# A minibinder on a GIY-YIG nuclease family protein

The binder covers a surface of this GIY-YIG nuclease family protein where strands, loops and helices bring together tyrosines, lysines and arginines. The 93-residue minibinder meets it with two helices and their connecting loop.

Target sequence: MVYYVYILQCSDNSLYTGITTDLKRRISEHNHSEKGAKYTKIRRPVRLVYNEEHTDRSSASKREYEIKKLSRSEKLKIIKRRVDEI

Starting binder: MSAADRRELARLHRQIERRIFWFMGQLSPYFDLPGYDDAMDPVYEAFMNYANNKDDLAIQRRVLRKLQERVEAVRVFVRAARRARREERRRRQ

Folding the sequences together gives this model.
């Protein structure tokens, strides 16, 4: 099973970090669902700006925490590195 | 900022980080269950206040207090989530 650790850019340009097994479904929930996260519901629309894959829940959870701890500047460096690698 | 304030901030930061790490470790395995977002929302808000206001002693004290207040609600959610995960496994055998 693949676990995604991801970053969304919100309408106020803040960055939200989350974890899911289905990126498309979760992004739709963030933008449209009444049951989505409060942080993103009040900052819609949100868009995916970064994701990375993990093969187990433990490594994904640890990485989610590591990314959440980063400053905005550090998060932007992660996002930029992904773009540059493409 | 006084030396005493810097020492208290450092102490608060360690306590807050340990608490947030504990919450995320408890909740993240159940990100796909109903109620997860409700349980995680206050933790995420507290974390953002912590991260964006590192040198504000009053904000850091409030963050720690809010996290402490959430401990029981998170334990209730996790117990229910563990039960639901066990029931799902039994049905799939």
């Amino acid at each position: 099973m693949v676990y995604y650790v991801y970053i969304l850019q919100c309408s106020d340009n803040s960055l939200y970090t989350g974890i899911t097994t289905d990126l498309k479904r979760r992004i739709s929930e963030h933008n449209h669902s009444e049951k989505g996260a409060k942080y993103t519901k009040i900052r819609r629309p949100v868009r995916l700006v970064y994701n990375e894959e993990h093969t187990d829940r433990s490594s994904a959870s640890k990485r989610e925490y590591e990314i959440k701890k980063l400053s905005r500047s550090e998060k932007l460096k992660i996002i930029k590195r992904r773009v540059d690698e493409i | 900022m006084s030396a005493a304030d810097r020492r208290e901030l450092a102490r608060l930061h360690r306590q807050i980080e340990r608490r947030i790490f504990w919450f995320m470790g408890q909740l993240s395995p159940y990100f796909d269950l109903p109620g997860y977002d409700d349980a995680m929302d206050p933790v995420y808000e507290a974390f953002m206040n912590y991260a964006n206001n590192k040198d504000d002693l009053a904000i850091q004290r409030r963050v720690l207090r809010k996290l402490q207040e959430r401990v029981e609600a998170v334990r209730v959610f996790v117990r229910a989530a563990r039960r639901a995960r066990r029931e799902e496994r039994r049905r799939r055998q």

Structures and outcomes alike come from computational prediction, not experiment. Each step alters the parent sequence, the best design so far, and only improvements carry forward. All substitutions are in the binder.

## The two binding helices

Step 1. Does the Y36→F variant outperform the parent sequence?

Result: No, it is predicted to bind far worse. Y36 only grazes target E64, yet removing its hydroxyl leaves no reliable pose. That slight contact does not explain the loss.

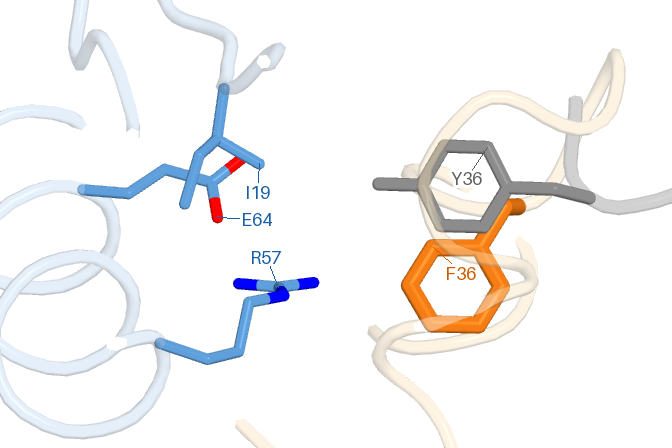
Y36→F beside target I19, R57 and E64, with the old side chain gray, the new one orange and target residues blue. Each close-up shows one of several predicted models, with close polar atoms joined by dashes; the discussion ignores those that don't recur across predictions.

Step 2. Is binding better or worse after M24→R, F31→H and F47→G?

Result: Far worse in the model. In the parent sequence, M24 rests on target E64, Y65 and K68, F31 on target Y3, I19, T20 and T21, and F47 on target K68 and K69. The variant cannot be placed confidently, plausibly because three hydrophobic side chains go at once.

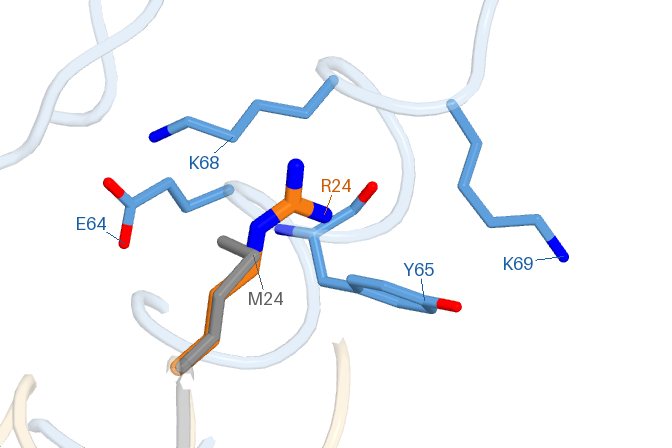
M24→R, laid onto the earlier pose, with target E64, Y65, K68 and K69.

Step 3. Does D41→E tighten or loosen the grip?

Result: It loosens the predicted grip. D41 lies against target A37 and K38 and hydrogen-bonds to the latter's backbone, whereas glutamate merely brushes target Y16, Y39 and K68. The pose shifts, exchanging contacts elsewhere. Since charge is preserved, length is the likely problem.

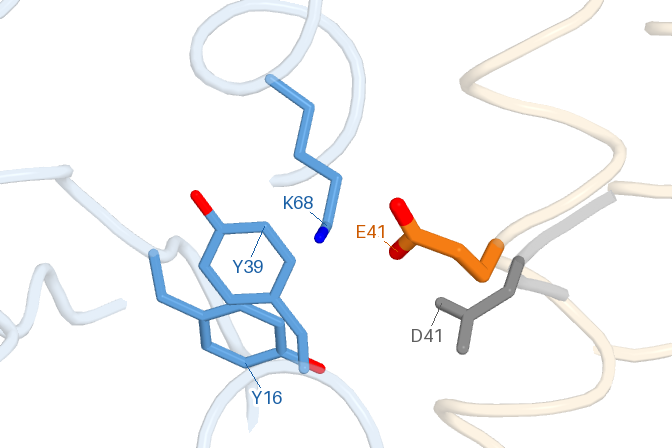
D41→E near target Y16, Y39 and K68, with the old binder laid onto the new pose.

Step 4. Do F21→T and F47→Y push affinity up or down?

Result: Predicted affinity goes up, and both carry forward. Position 21 stops packing against target Y65, while position 47 keeps target K69 but leaves K68. Among other exchanges in a shifted pose, binder Y36 gains a hydrogen bond to target E64 and binder P34 meets target K35. Neither substitution can be credited alone.

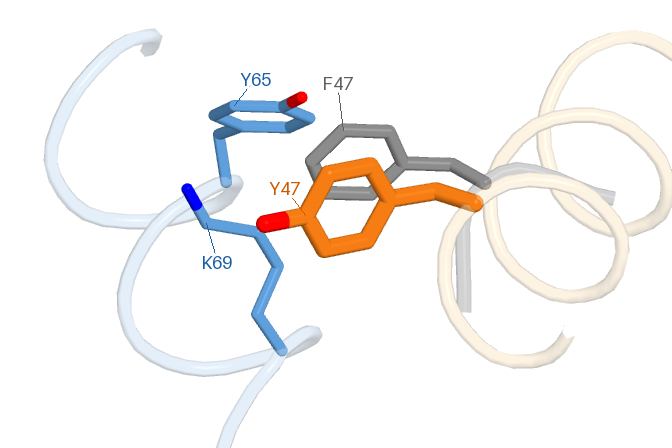
F47→Y near target Y65 and K69, with the old binder laid onto the new pose.

## The loop and the start of helix 2

Step 5. Do D38→Y and D41→Y compromise binding?

Result: Yes, predicted binding suffers greatly. Binder D38 hydrogen-bonds to the target K38 backbone, and D41 now hydrogen-bonds to target Y16 and forms a salt bridge with target K68. Two bulky, neutral rings probably cannot replace them, and no dependable pose emerges.

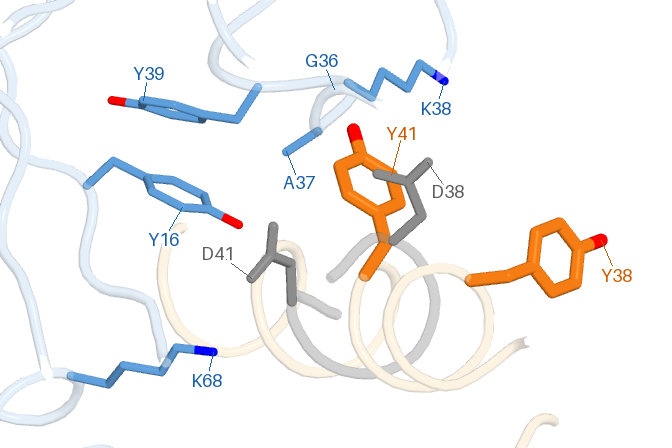
D38→Y and D41→Y with target Y16, K38, Y39 and K68.

Step 6. Does a variant with P29→I and D32→M outperform the parent sequence?

Result: No, it is predicted to underperform badly. P29 skims target R57, while D32 hydrogen-bonds to target T21 and pairs with target R25. The variant's placement is uncertain, perhaps through lost loop rigidity, lost charge or both.

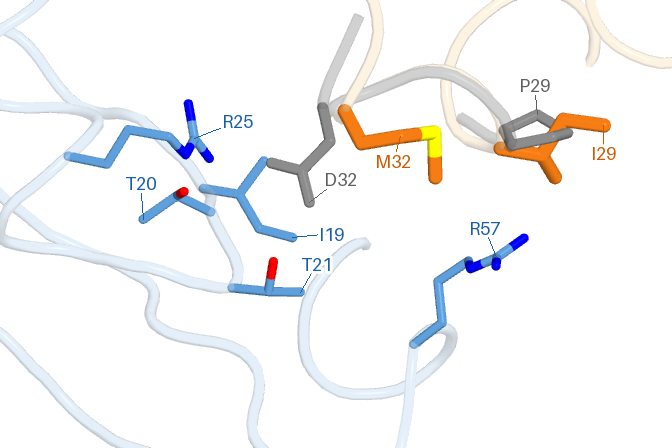
P29→I and D32→M with target T21, R25 and R57.

Step 7. Is binding better or worse after S28→T and D37→N?

Result: Much worse, as computed. The S28 backbone hydrogen-bonds to target R57, while D37 hydrogen-bonds to target Y16 and forms a salt bridge with target R26. Neutralizing D37 might ease repulsion from target E64 but would forfeit that bridge, and branched threonine may strain helix 1. No convincing pose remains.

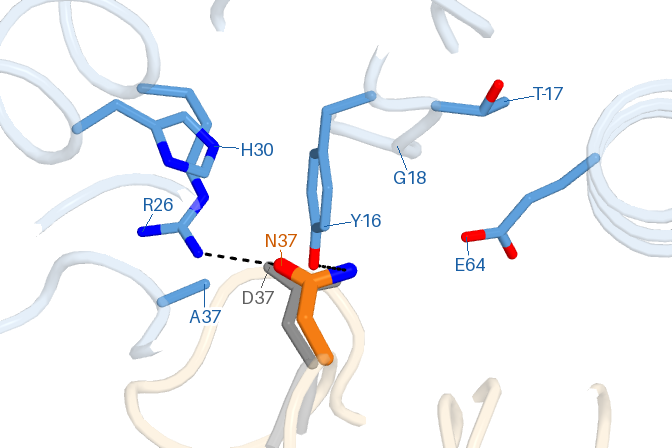
D37→N with target Y16, R26, A37 and E64.

Step 8. Does D41→L tighten or loosen the grip?

Result: It greatly loosens the modelled grip. Leucine leans on target Y39 but gives up the hydrogen bond to target Y16 and the salt bridge with target K68. Hydrophobic contact seems a poor replacement for polar bonding here.

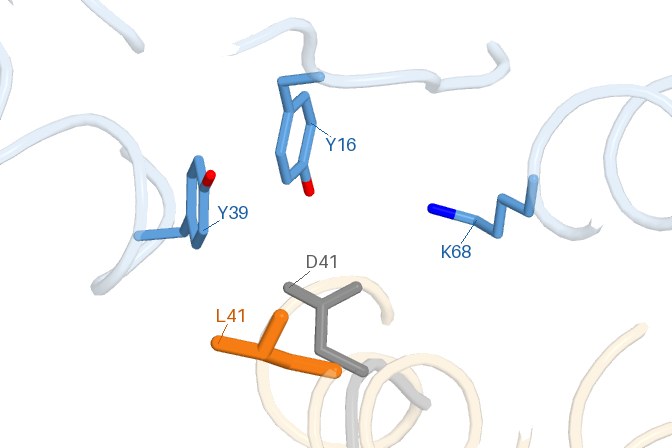
D41→L with target Y16, Y39 and K68.

## Farther along helix 2

Step 9. Does Y47→M push affinity up or down?

Result: Predicted affinity rises sharply, and M47 is kept. Tyrosine packs against target K69, whereas flexible methionine reaches both K68 and K69, plausibly fitting their hydrocarbon stems. The pose shifts and some contacts lapse, but binder E17, T21 and M24 gain contacts with target K69, Y65 and K68, respectively.

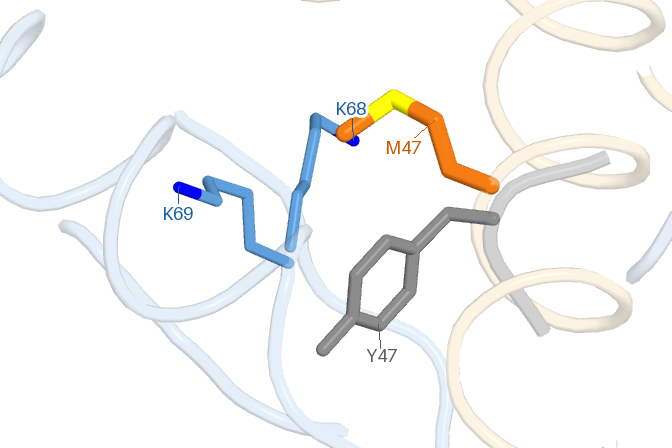
Y47→M near target K68 and K69, with the old binder laid onto the new pose.

Step 10. Do D41→L, A51→T and N52→T compromise binding?

Result: Yes, severely, in the prediction. In the parent sequence, D41 and N52 hydrogen-bond to the backbones of target K38 and R72, respectively, and A51 and N52 touch target S71. The variant lacks a reliable pose. Step 8 suggests leucine could account for the loss, so the threonines cannot be judged.

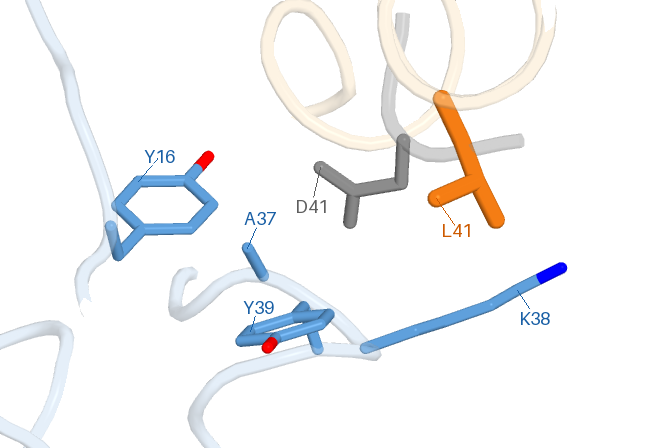
D41→L with target Y16, A37, K38 and Y39.

Step 11. Does the E45→L variant outperform the parent sequence?

Result: Yes, it is predicted to bind better, and L45 stays. Glutamate hardly reaches target R43, while leucine settles against target Y39, whose ring likely suits a nonpolar neighbor. Binder S28 also regains a hydrogen bond to target E64.

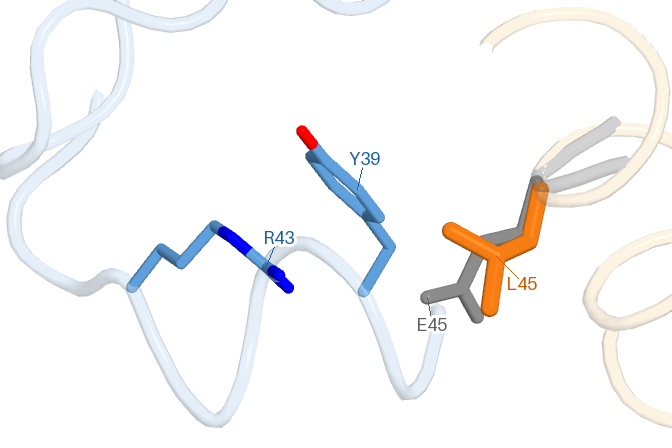
E45→L with target Y39 and R43.

## Across the helices and loop

Step 12. Is binding better or worse after E17→F, D41→S and M48→I?

Result: It is expected to be far worse. E17 pairs with target K69, D41 hydrogen-bonds to the target Y39 backbone, and M48 rests against that tyrosine. With the variant's pose unresolved, any of these disruptions could be responsible.

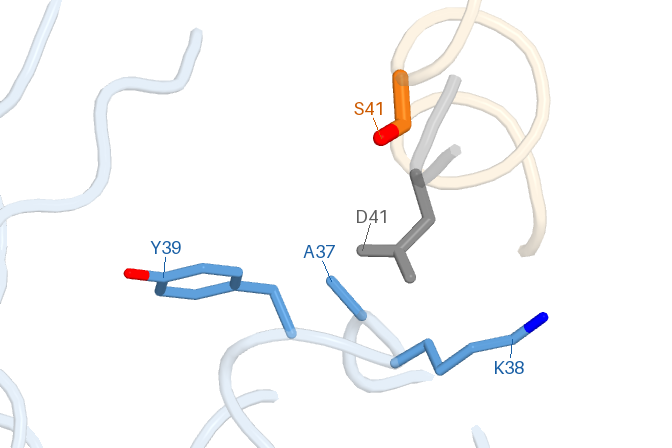
D41→S with target A37, K38 and Y39.

Step 13. Does E17→D tighten or loosen the grip?

Result: Likely neither; predicted binding is similar, so E17 remains. The shorter acid loses the salt bridge to target K69, suggesting that this pairing contributes little.

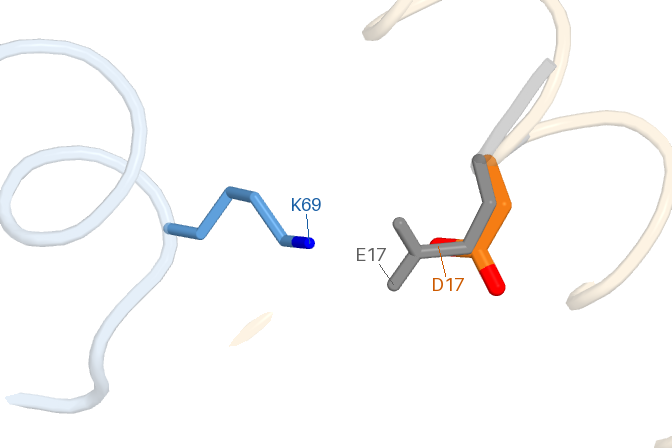
E17→D with target K69.

Step 14. Do S28→R and F31→L push affinity up or down?

Result: Computed affinity falls steeply. S28 hydrogen-bonds to target E64, and F31 nestles among target Y3, I19, T20, T21 and R57. Arginine may crowd the interface, or leucine may underfill the ring's site, but there is no trustworthy pose to decide.

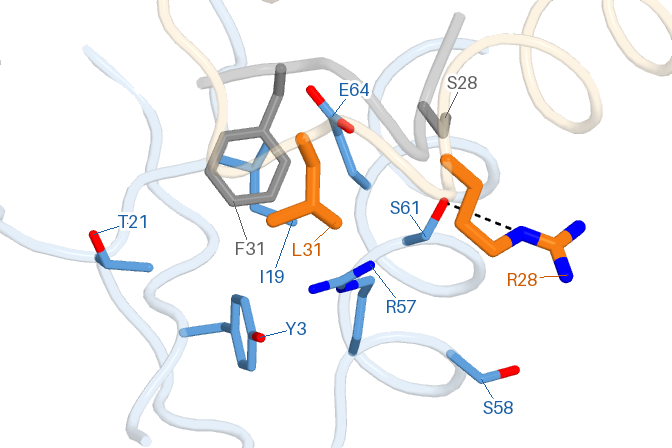
S28→R and F31→L with target Y3, I19, T21, R57 and E64.

Step 15. Does Y36→S compromise binding?

Result: Yes, predicted binding is much weaker. Y36 hydrogen-bonds to target E64, while serine makes no lasting contact. Together with step 1, this suggests that both the hydroxyl and the ring that positions it matter.

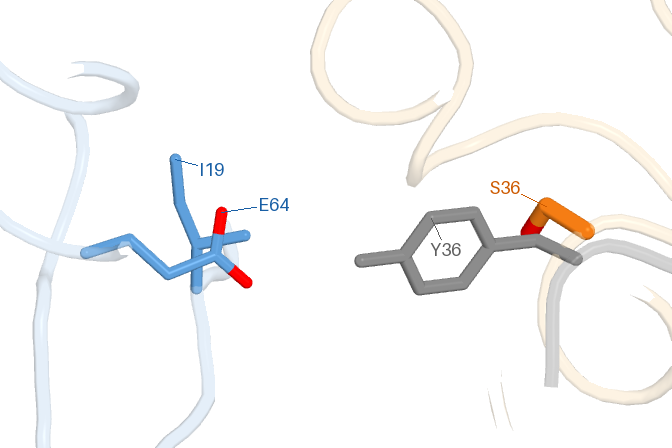
Y36→S with target I19 and E64.

Step 16. Does the D41→N variant outperform the parent sequence?

Result: No, it underperforms in the model. Asparagine keeps the hydrogen bond to the target Y39 backbone but stops packing against target K38. Its size resembles aspartate's, so negative charge probably helps near these target lysines.

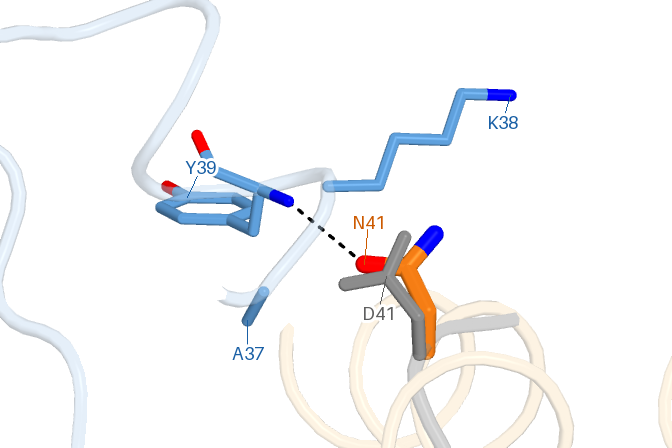
D41→N with target A37, K38 and Y39.

Step 17. Is binding better or worse after T21→F, Y44→Q and N52→D?

Result: Better, by prediction, and all three are kept. Restored F21 replaces a hydrogen bond to target Y65 with packing. Q44 preserves tyrosine's packing against target Y16, T17 and K68 and its bond to the T17 backbone, though not to that side chain. D52 leaves target S71 but still bonds to the target R72 backbone. Elsewhere, binder D41 gains target Y16, binder I20 gains target K69, and binder L45 loses target Y39. The individual contributions cannot be separated.

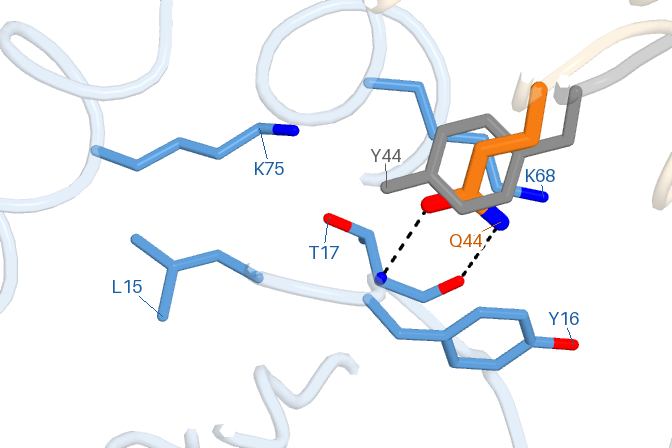
Y44→Q with target L15, Y16, T17, K68 and K75.

## The whole interface

Step 17 yields the best design, predicted to bind far better than the start. Its net substitutions are Y44→Q, E45→L, F47→M and N52→D.

Final binder: MSAADRRELARLHRQIERRIFWFMGQLSPYFDLPGYDDAMDPVQLAMMNYADNKDDLAIQRRVLRKLQERVEAVRVFVRAARRARREERRRRQ

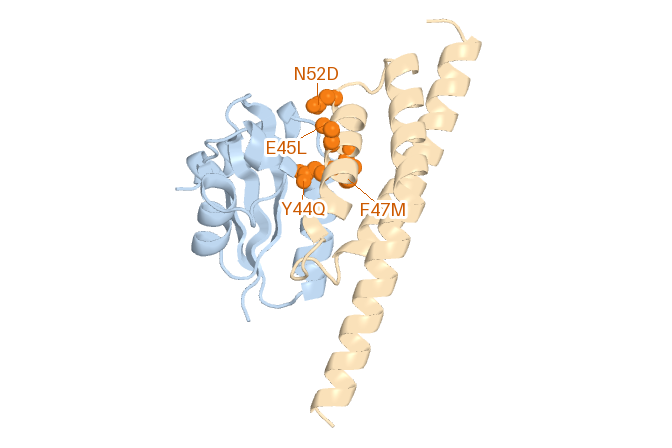
The final complex, with the target pale blue, the binder pale orange and side chains that differ from the start as orange spheres.

Single substitutions give the clearest guidance. The predictions favor tyrosine at binder position 36, reaching target E64, and a short acid at 41, near target Y16, K38 and Y39. They prefer flexible methionine to tyrosine at 47, against target K68 and K69, and leucine to glutamate at 45, although its contact with target Y39 does not persist.

Grouped substitutions more tentatively favor keeping the binder's hydrophobic M24, F31 and M48, and its acidic D32 and D37 facing target arginines. Binder position 44 accommodates glutamine or tyrosine bonding to the target strand, and 17 accepts either acid. The predictions argue against removing the ring or hydroxyl at 36, lengthening or neutralizing the acid at 41, and stripping several hydrophobic contacts at once.